Biochemist: The target is a peptidoglycan endopeptidase from Nocardia stercoris, an enzyme class that cuts bacterial cell wall. The binder covers a surface with two exposed tryptophans, target Trp62 and Trp92. Around them lie target Tyr60, Gly63, Arg89, Thr90 and Gln93, with acidic Asp116 and Asp117 to one side and Tyr136 at another edge. The binder is a 71-residue minibinder made of helices.
Target sequence: MVRATEIAGLDVASLGSGSDSGSGTGLMSGSANLMALLPVPSARGVAAAAIAATQVGKPYEWGGTGPNAWDCSGLVQWAYRMVGIALPRTTWQQAAAGSAVPFMSMMPGDVVVLNDDGSHEGIYIGLGQVLNAYDYGVGVVTTPLKNFDIYAIRRFF
Starting binder: DERIKLLHRLFKKFAYKNGFGEFVANGNLSKEELRKAFKKVFEKAFEEMPDYFTEEEREEISEEMYKRFFA

Co-folded model of the target and the binder:
């Protein structure tokens, strides 16, 4: 069994250890070790993926923005906010934002917009796996990327 | 709620079929135009689900979802 945080190379406990996560700048005060890595762009992507992975097991809710339940783009938006990157709210907006990424250049942290109509999304976490708030009854899980058609790949770090 | 799950699927169908997402992504609509277009997608979804929601429920749902996505 491979945990998403092990794939991303980060210890989830270190990301969530700060009791000061409630401030609008919680990453700056509560994640000192991670903050030392954030100037490296790929580290921000890895951190966002690891932060999203802390939500595995929570339910899906259409329009959900947390903390108790998520939809696909709400989870991604939240995870990136925790590393200091503001994303637009909807899958439609995220699919057109950031930088386009070729499939062969995909890295952990890239946002993958999925299905042939772009109706779903998640965060790529490496090893062919996507972290996503999948759907009602399933919730936040990791899912093989091969189960989806890829609509777009966007990088925000 | 099974009604919400069906509504969700229908909303996605009409939003993507009608190019609504492209208009949102391009930012070409005023807030009033966006709100009207968004609620029109709900109207089409509700038409496919007659008798599932009262008029009050329809307004509450569409307004709440608009706030979650764009407010």

Structural biologist: One caution applies throughout: the structures and the changes in binding are both a computational model's output, and no experiment stands behind them. Each mutant is compared with the incumbent, the best design so far, which at this point is the starting binder.

Biochemist: True or false: Met65Lys, on helix 4, would boost the binder's predicted affinity for the target.

Structural biologist: False; predicted affinity goes down, and the starting binder remains the incumbent. Binder Met65 packs against target Trp62, whereas the model cannot place Lys65 with confidence. A likely reason is that a charged side chain suits this aromatic neighbor less well than a greasy one.

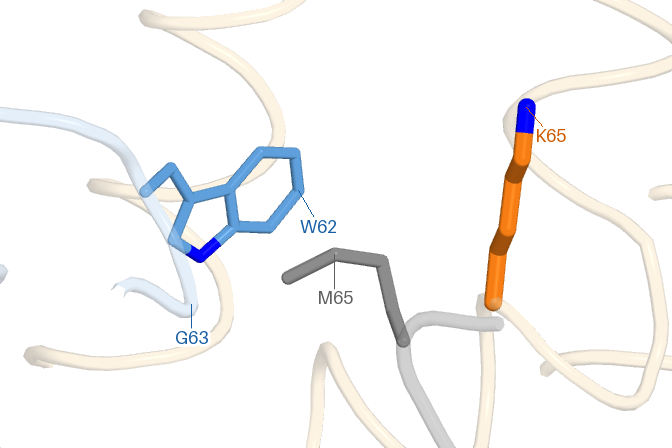
Met65Lys laid onto the earlier design's pose, with the old side chain gray, the new one orange, and target Trp62 and Gly63 blue. Here and below, any dashes link polar atoms that lie close in one sampled model; a bond that most other predictions lack is treated as absent in the text.

Biochemist: Quick sanity check on Tyr16Lys, on helix 1: predicted gain, loss, or wash?

Structural biologist: Gain, so the mutant becomes the incumbent. Tyr16 hydrogen-bonds to target Trp92 and also touches target Asp117, Gly118 and Ser119. Lys16 instead forms a modelled salt bridge with target Asp116 while still packing on Asp117. Binder Phe11 and Ala15 lose their contacts with Trp92, and binder Phe70 gains one with target Gln93. The inference is that a positive charge beside two acidic residues outweighs what is given up.

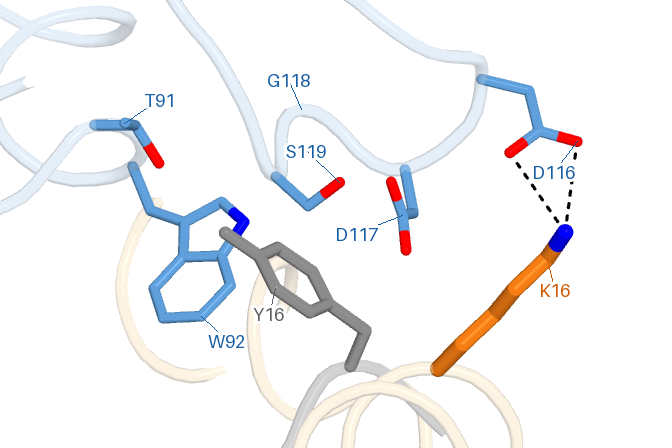
Tyr16Lys, with target Thr91, Trp92, Asp116, Asp117, Gly118 and Ser119.

Biochemist: Now Met65Lys again, on the incumbent with Lys16. Would it be predicted to bind the target less well than the incumbent?

Structural biologist: Yes, far less well, so the incumbent stays. Met65 still rests on target Trp62 in this background, and Lys65 again has no reliable position. The earlier inference holds: lysine's charge is probably a poor match for that tryptophan.

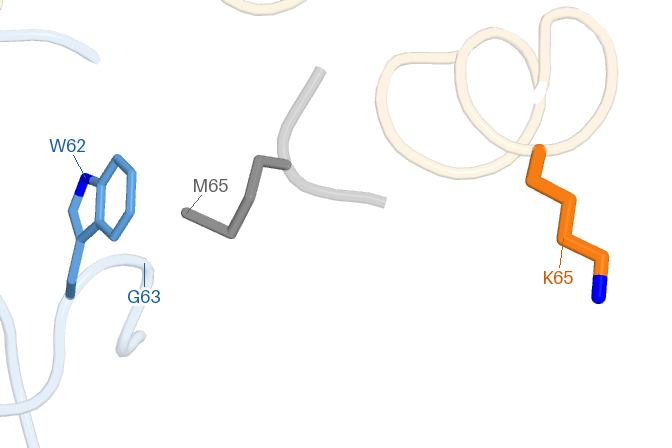
Met65Lys in the Lys16 background, laid onto the earlier design's pose, with target Trp62 and Gly63.

Biochemist: Would Arg68Lys, on helix 4, make the binder better?

Structural biologist: Probably not; it looks far worse in the predictions, and the incumbent is kept. Arg68 lies against target Gly63, while the model is unsure where Lys68 goes. Both side chains are positively charged, so net charge cannot be the explanation. Arginine's larger, flatter head group may simply cover the glycine better.

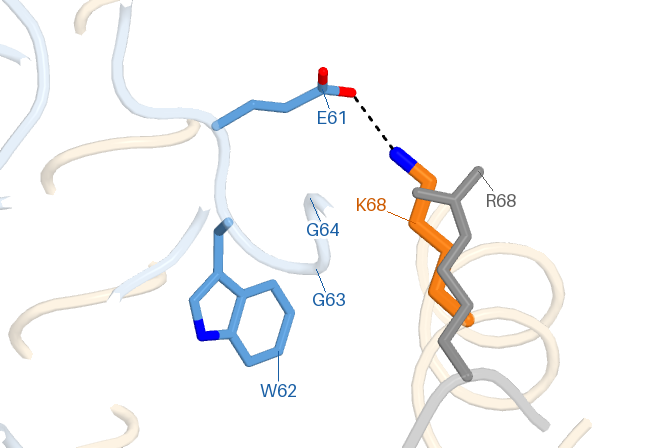
Arg68Lys, with target Glu61, Trp62, Gly63 and Gly64.

Biochemist: Next is a pair on helix 1, Leu7Arg with Lys16Glu. Does it make this a better binder?

Structural biologist: No, a much worse one by prediction, and neither mutation is carried forward. Leu7 packs on target Trp62, and Lys16 pairs with target Asp116; neither replacement gets a confident placement. Glu16 would put negative charge near acidic residues, a plausible problem, but the two mutations came together and the blame cannot be divided.

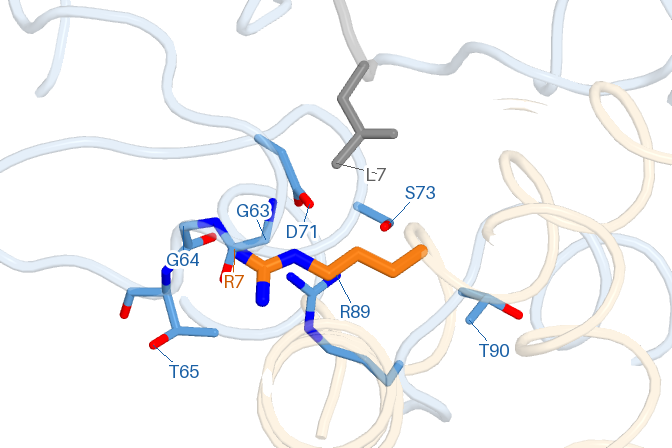
Leu7Arg from the double mutant, laid onto the earlier design's pose, with target Gly63, Gly64, Thr65, Asp71, Ser73, Arg89 and Thr90.

Biochemist: Can Leu10Phe, on helix 1, be regarded as beneficial for predicted engagement of the target?

Structural biologist: No, it is strongly detrimental in the model, and Leu10 stays. Leu10 has no lasting contact with the target, and Phe10 is not placed with confidence. The contacts therefore don't explain the drop.

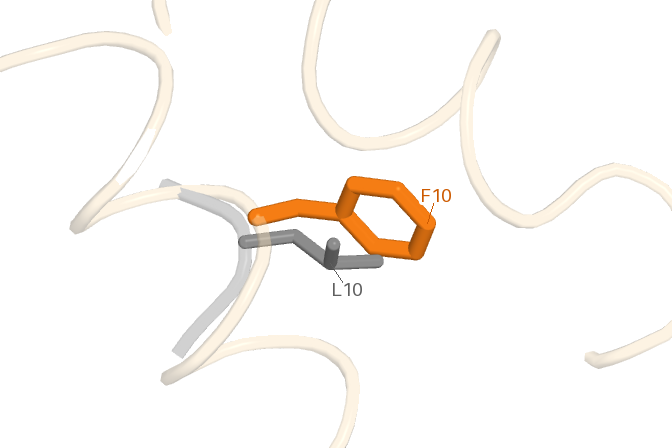
Leu10Phe laid onto the earlier design's pose, with no target residue close enough to be drawn.

Biochemist: True or false: Leu6Ile, on helix 1, would boost predicted affinity for the target.

Structural biologist: True, predicted affinity goes up, and the incumbent now carries Ile6 as well as Lys16. Neither Leu6 nor Ile6 holds a steady contact with the target, so the interface offers no explanation. The two side chains are equally greasy and differ only in branching.

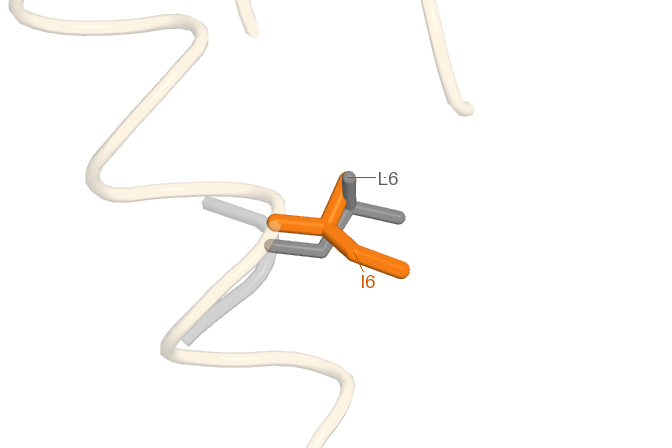
Leu6Ile, with no target residue close enough to be drawn.

Biochemist: Met65Lys once more, this time with Ile6 in place. Predicted gain, loss, or wash?

Structural biologist: Loss, and a large one; the incumbent keeps Met65. Methionine packs on target Trp62 here too, and lysine once more lacks a dependable pose. Across three backgrounds the prediction points the same way, which strengthens the case against a charge at this spot.

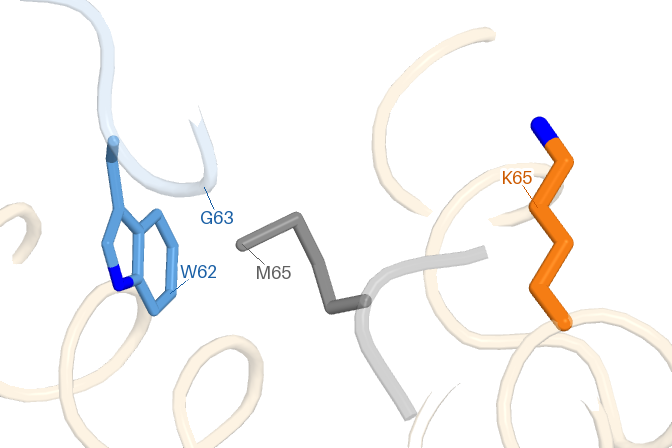
Met65Lys in the Lys16 and Ile6 background, laid onto the earlier design's pose, with target Trp62 and Gly63.

Biochemist: Would the Phe11His mutant, changed on helix 1, be predicted to bind less well than the incumbent?

Structural biologist: Yes, far less well, so Phe11 is retained. What is instructive is that both Phe11 and His11 pack on target Trp62. Keeping a contact is evidently not enough. Histidine is smaller and more polar than phenylalanine, which may make the same contact less favorable.

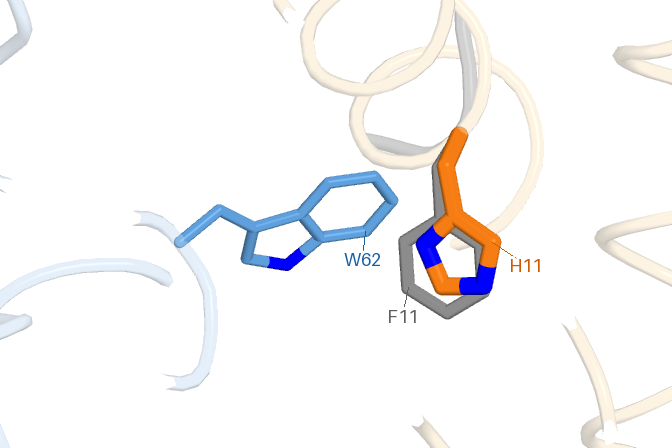
Phe11His, with target Trp62.

Biochemist: Would Phe20Val, on helix 2, make the binder better?

Structural biologist: Probably not; it looks far worse in the predictions, and the incumbent is unchanged. Phe20 packs on target Trp92, but Val20 cannot be positioned with confidence. Valine is smaller and has no ring, so it probably covers less of the tryptophan.

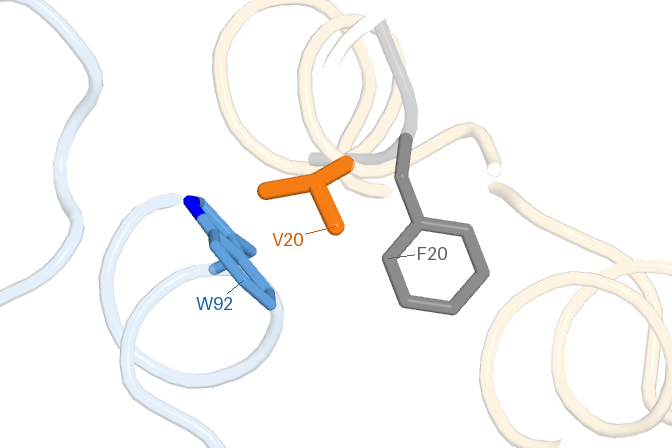
Phe20Val laid onto the earlier design's pose, with target Trp92.

Biochemist: Does Phe70Ser, near the end of helix 4, make this a better binder?

Structural biologist: No, a far worse one by prediction, and Phe70 remains. Phe70 sits against target Thr90, while Ser70 makes no lasting contact with the target. Serine is small and polar, so the likely loss is greasy surface that phenylalanine had buried.

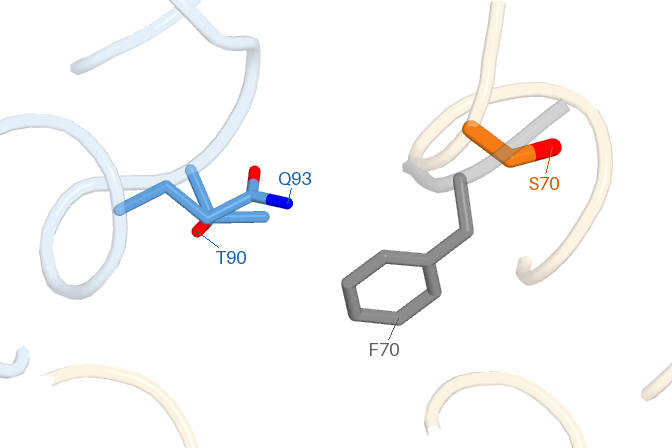
Phe70Ser, with target Thr90 and Gln93.

Biochemist: Can Leu7Trp, on helix 1, be regarded as beneficial for predicted engagement?

Structural biologist: No, it is strongly detrimental in the model, and the incumbent holds its place. Leu7 packs on target Trp62; Trp7 has no trustworthy pose. Tryptophan is greasy but much bulkier, so the space here may be too small for it.

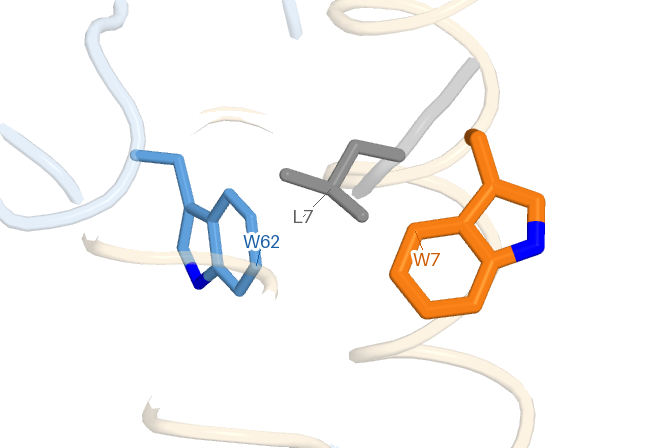
Leu7Trp laid onto the earlier design's pose, with target Trp62.

Biochemist: True or false: Phe20Tyr, on helix 2, would boost predicted affinity.

Structural biologist: False; predicted affinity drops sharply, and Phe20 is kept. The native phenylalanine contacts target Trp92, and the model is not confident about Tyr20. Tyrosine keeps the ring but adds a polar hydroxyl, which may be unwelcome. Together with the valine result, this suggests position 20 favors a plain aromatic ring.

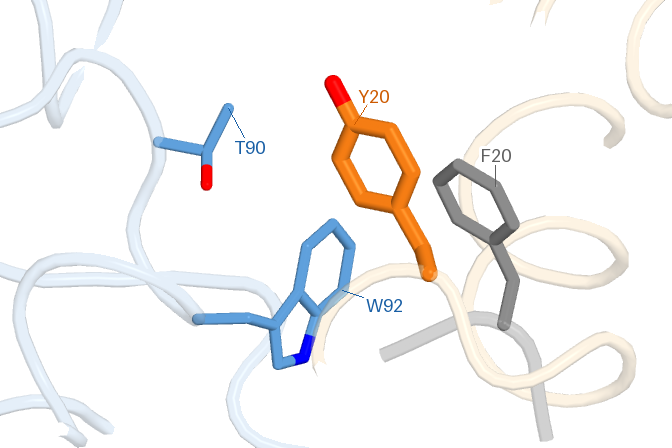
Phe20Tyr, with target Thr90 and Trp92.

Biochemist: Quick check on Leu7Phe, on helix 1: predicted gain, loss, or wash?

Structural biologist: Loss, again large, and the incumbent keeps Leu7. Leucine's contact is with target Trp62, and Phe7 is left without a clear placement. Phenylalanine is greasy too, so bulk or shape is the likelier issue, in line with the tryptophan mutant.

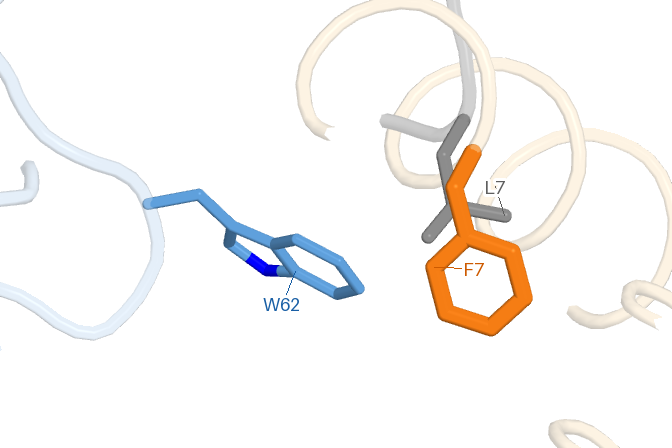
Leu7Phe, with target Trp62.

Biochemist: Now two mutations together, Lys36Glu on helix 3 and Tyr52Val in a loop. Would the mutant be predicted to bind less well than the incumbent?

Structural biologist: Yes, far less well, and both are dropped. Neither Lys36 nor Tyr52 steadily touches the target, and neither replacement is confidently placed. The contacts give no reason for the loss, nor do they show which mutation matters more.

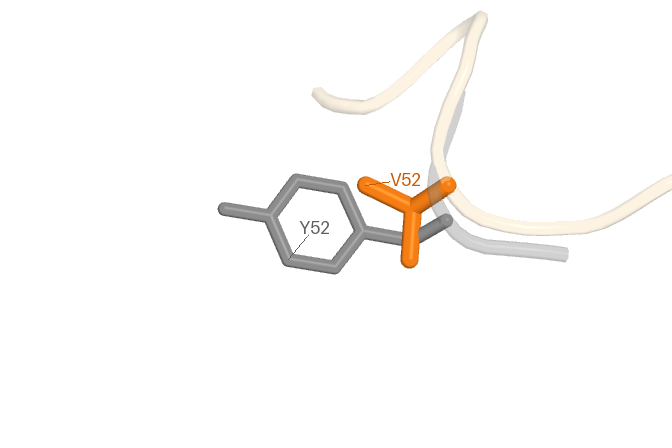
Tyr52Val from the double mutant, laid onto the earlier design's pose, with no target residue close enough to be drawn.

Biochemist: Would Val24Ser, on helix 2, make the binder better?

Structural biologist: Probably not; it looks far worse in the predictions, so Val24 stays. Val24 packs on target Trp92 and Gln93, whereas Ser24 has no confident position. Swapping a greasy side chain for a smaller, polar one beside a tryptophan is a reasonable suspect.

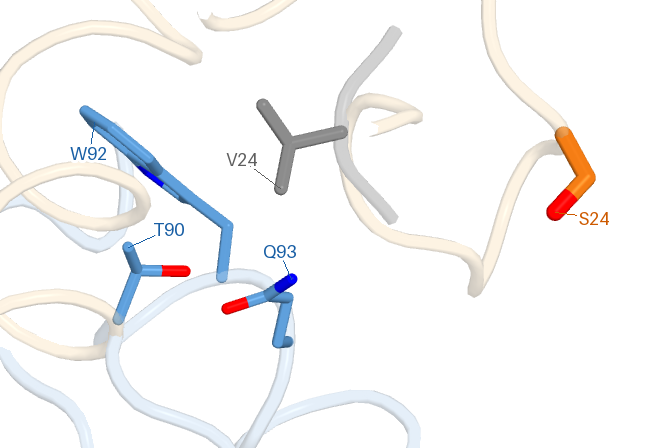
Val24Ser laid onto the earlier design's pose, with target Thr90, Trp92 and Gln93.

Biochemist: Does Met65Thr, on helix 4, make this a better binder?

Structural biologist: No, a far worse one by prediction, and the incumbent stands. Met65 packs on target Trp62, and Thr65 cannot be placed reliably. Threonine is uncharged, so charge is not the only problem at 65. It is shorter and more polar than methionine, and likely covers the tryptophan less well.

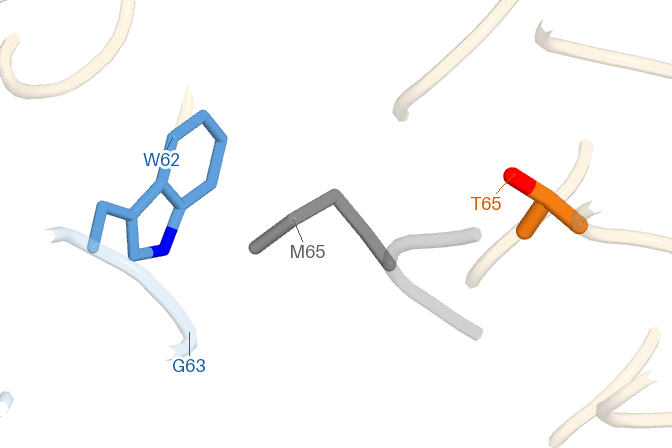
Met65Thr laid onto the earlier design's pose, with target Trp62 and Gly63.

Biochemist: Another pair: Asp51Gly in a loop, with Arg68Lys on helix 4. Can it be regarded as beneficial for predicted engagement of the target?

Structural biologist: Yes, it is beneficial in the model, and both mutations join the incumbent. Position 51 has no steady target contact before or after. Arg68 packs on target Gly63 and its backbone hydrogen-bonds to target Arg89; Lys68 keeps only the glycine contact. The contacts don't explain the gain. Arg68Lys alone looked far worse earlier, but that was before Ile6, so Asp51Gly cannot be given the credit outright.

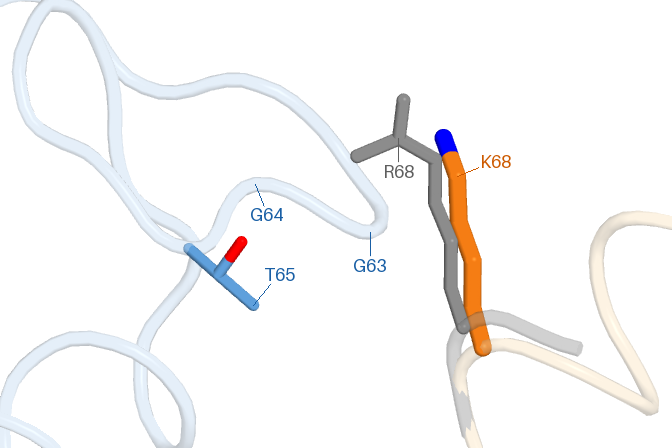
Arg68Lys from the double mutant, with target Gly63, Gly64 and Thr65.

Biochemist: So which design is the overall best?

Structural biologist: This last one, with Leu6Ile, Tyr16Lys, Asp51Gly and Arg68Lys. It is predicted to bind far better than the starting binder, through a confidently modelled interface.
Best design: DERIKILHRLFKKFAKKNGFGEFVANGNLSKEELRKAFKKVFEKAFEEMPGYFTEEEREEISEEMYKKFFA

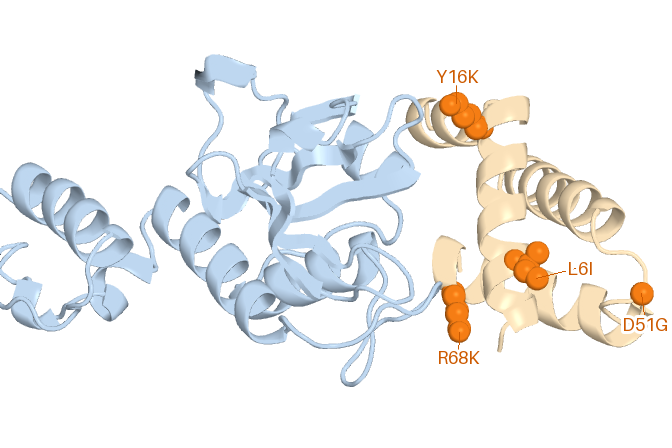
The whole final complex, with the target pale blue, the binder pale orange, and the side chains that differ from the start as orange spheres.

Biochemist: What does this target want from a binder?

Structural biologist: The predictions favor greasy side chains over the two target tryptophans. For Trp62, that means Leu7, Phe11 and Met65, with Phe42 also in contact though never varied. Leu7 should not become larger or charged, Phe11 should not become histidine, and Met65 should not become lysine or threonine. For Trp92, keep Phe20 as a plain aromatic ring and Val24 greasy. Phe70, against target Thr90 and Gln93, should not become serine.

Biochemist: And where does charge belong?

Structural biologist: At position 16, where lysine faces target Asp116 and Asp117. Glutamate there is a doubtful choice, though it was only modelled alongside Leu7Arg. Lysine at 68 is favored only together with Asp51Gly and Ile6. Positions away from the target matter as well: Leu6Ile helps and Leu10Phe hurts in the predictions, for reasons the contacts don't reveal.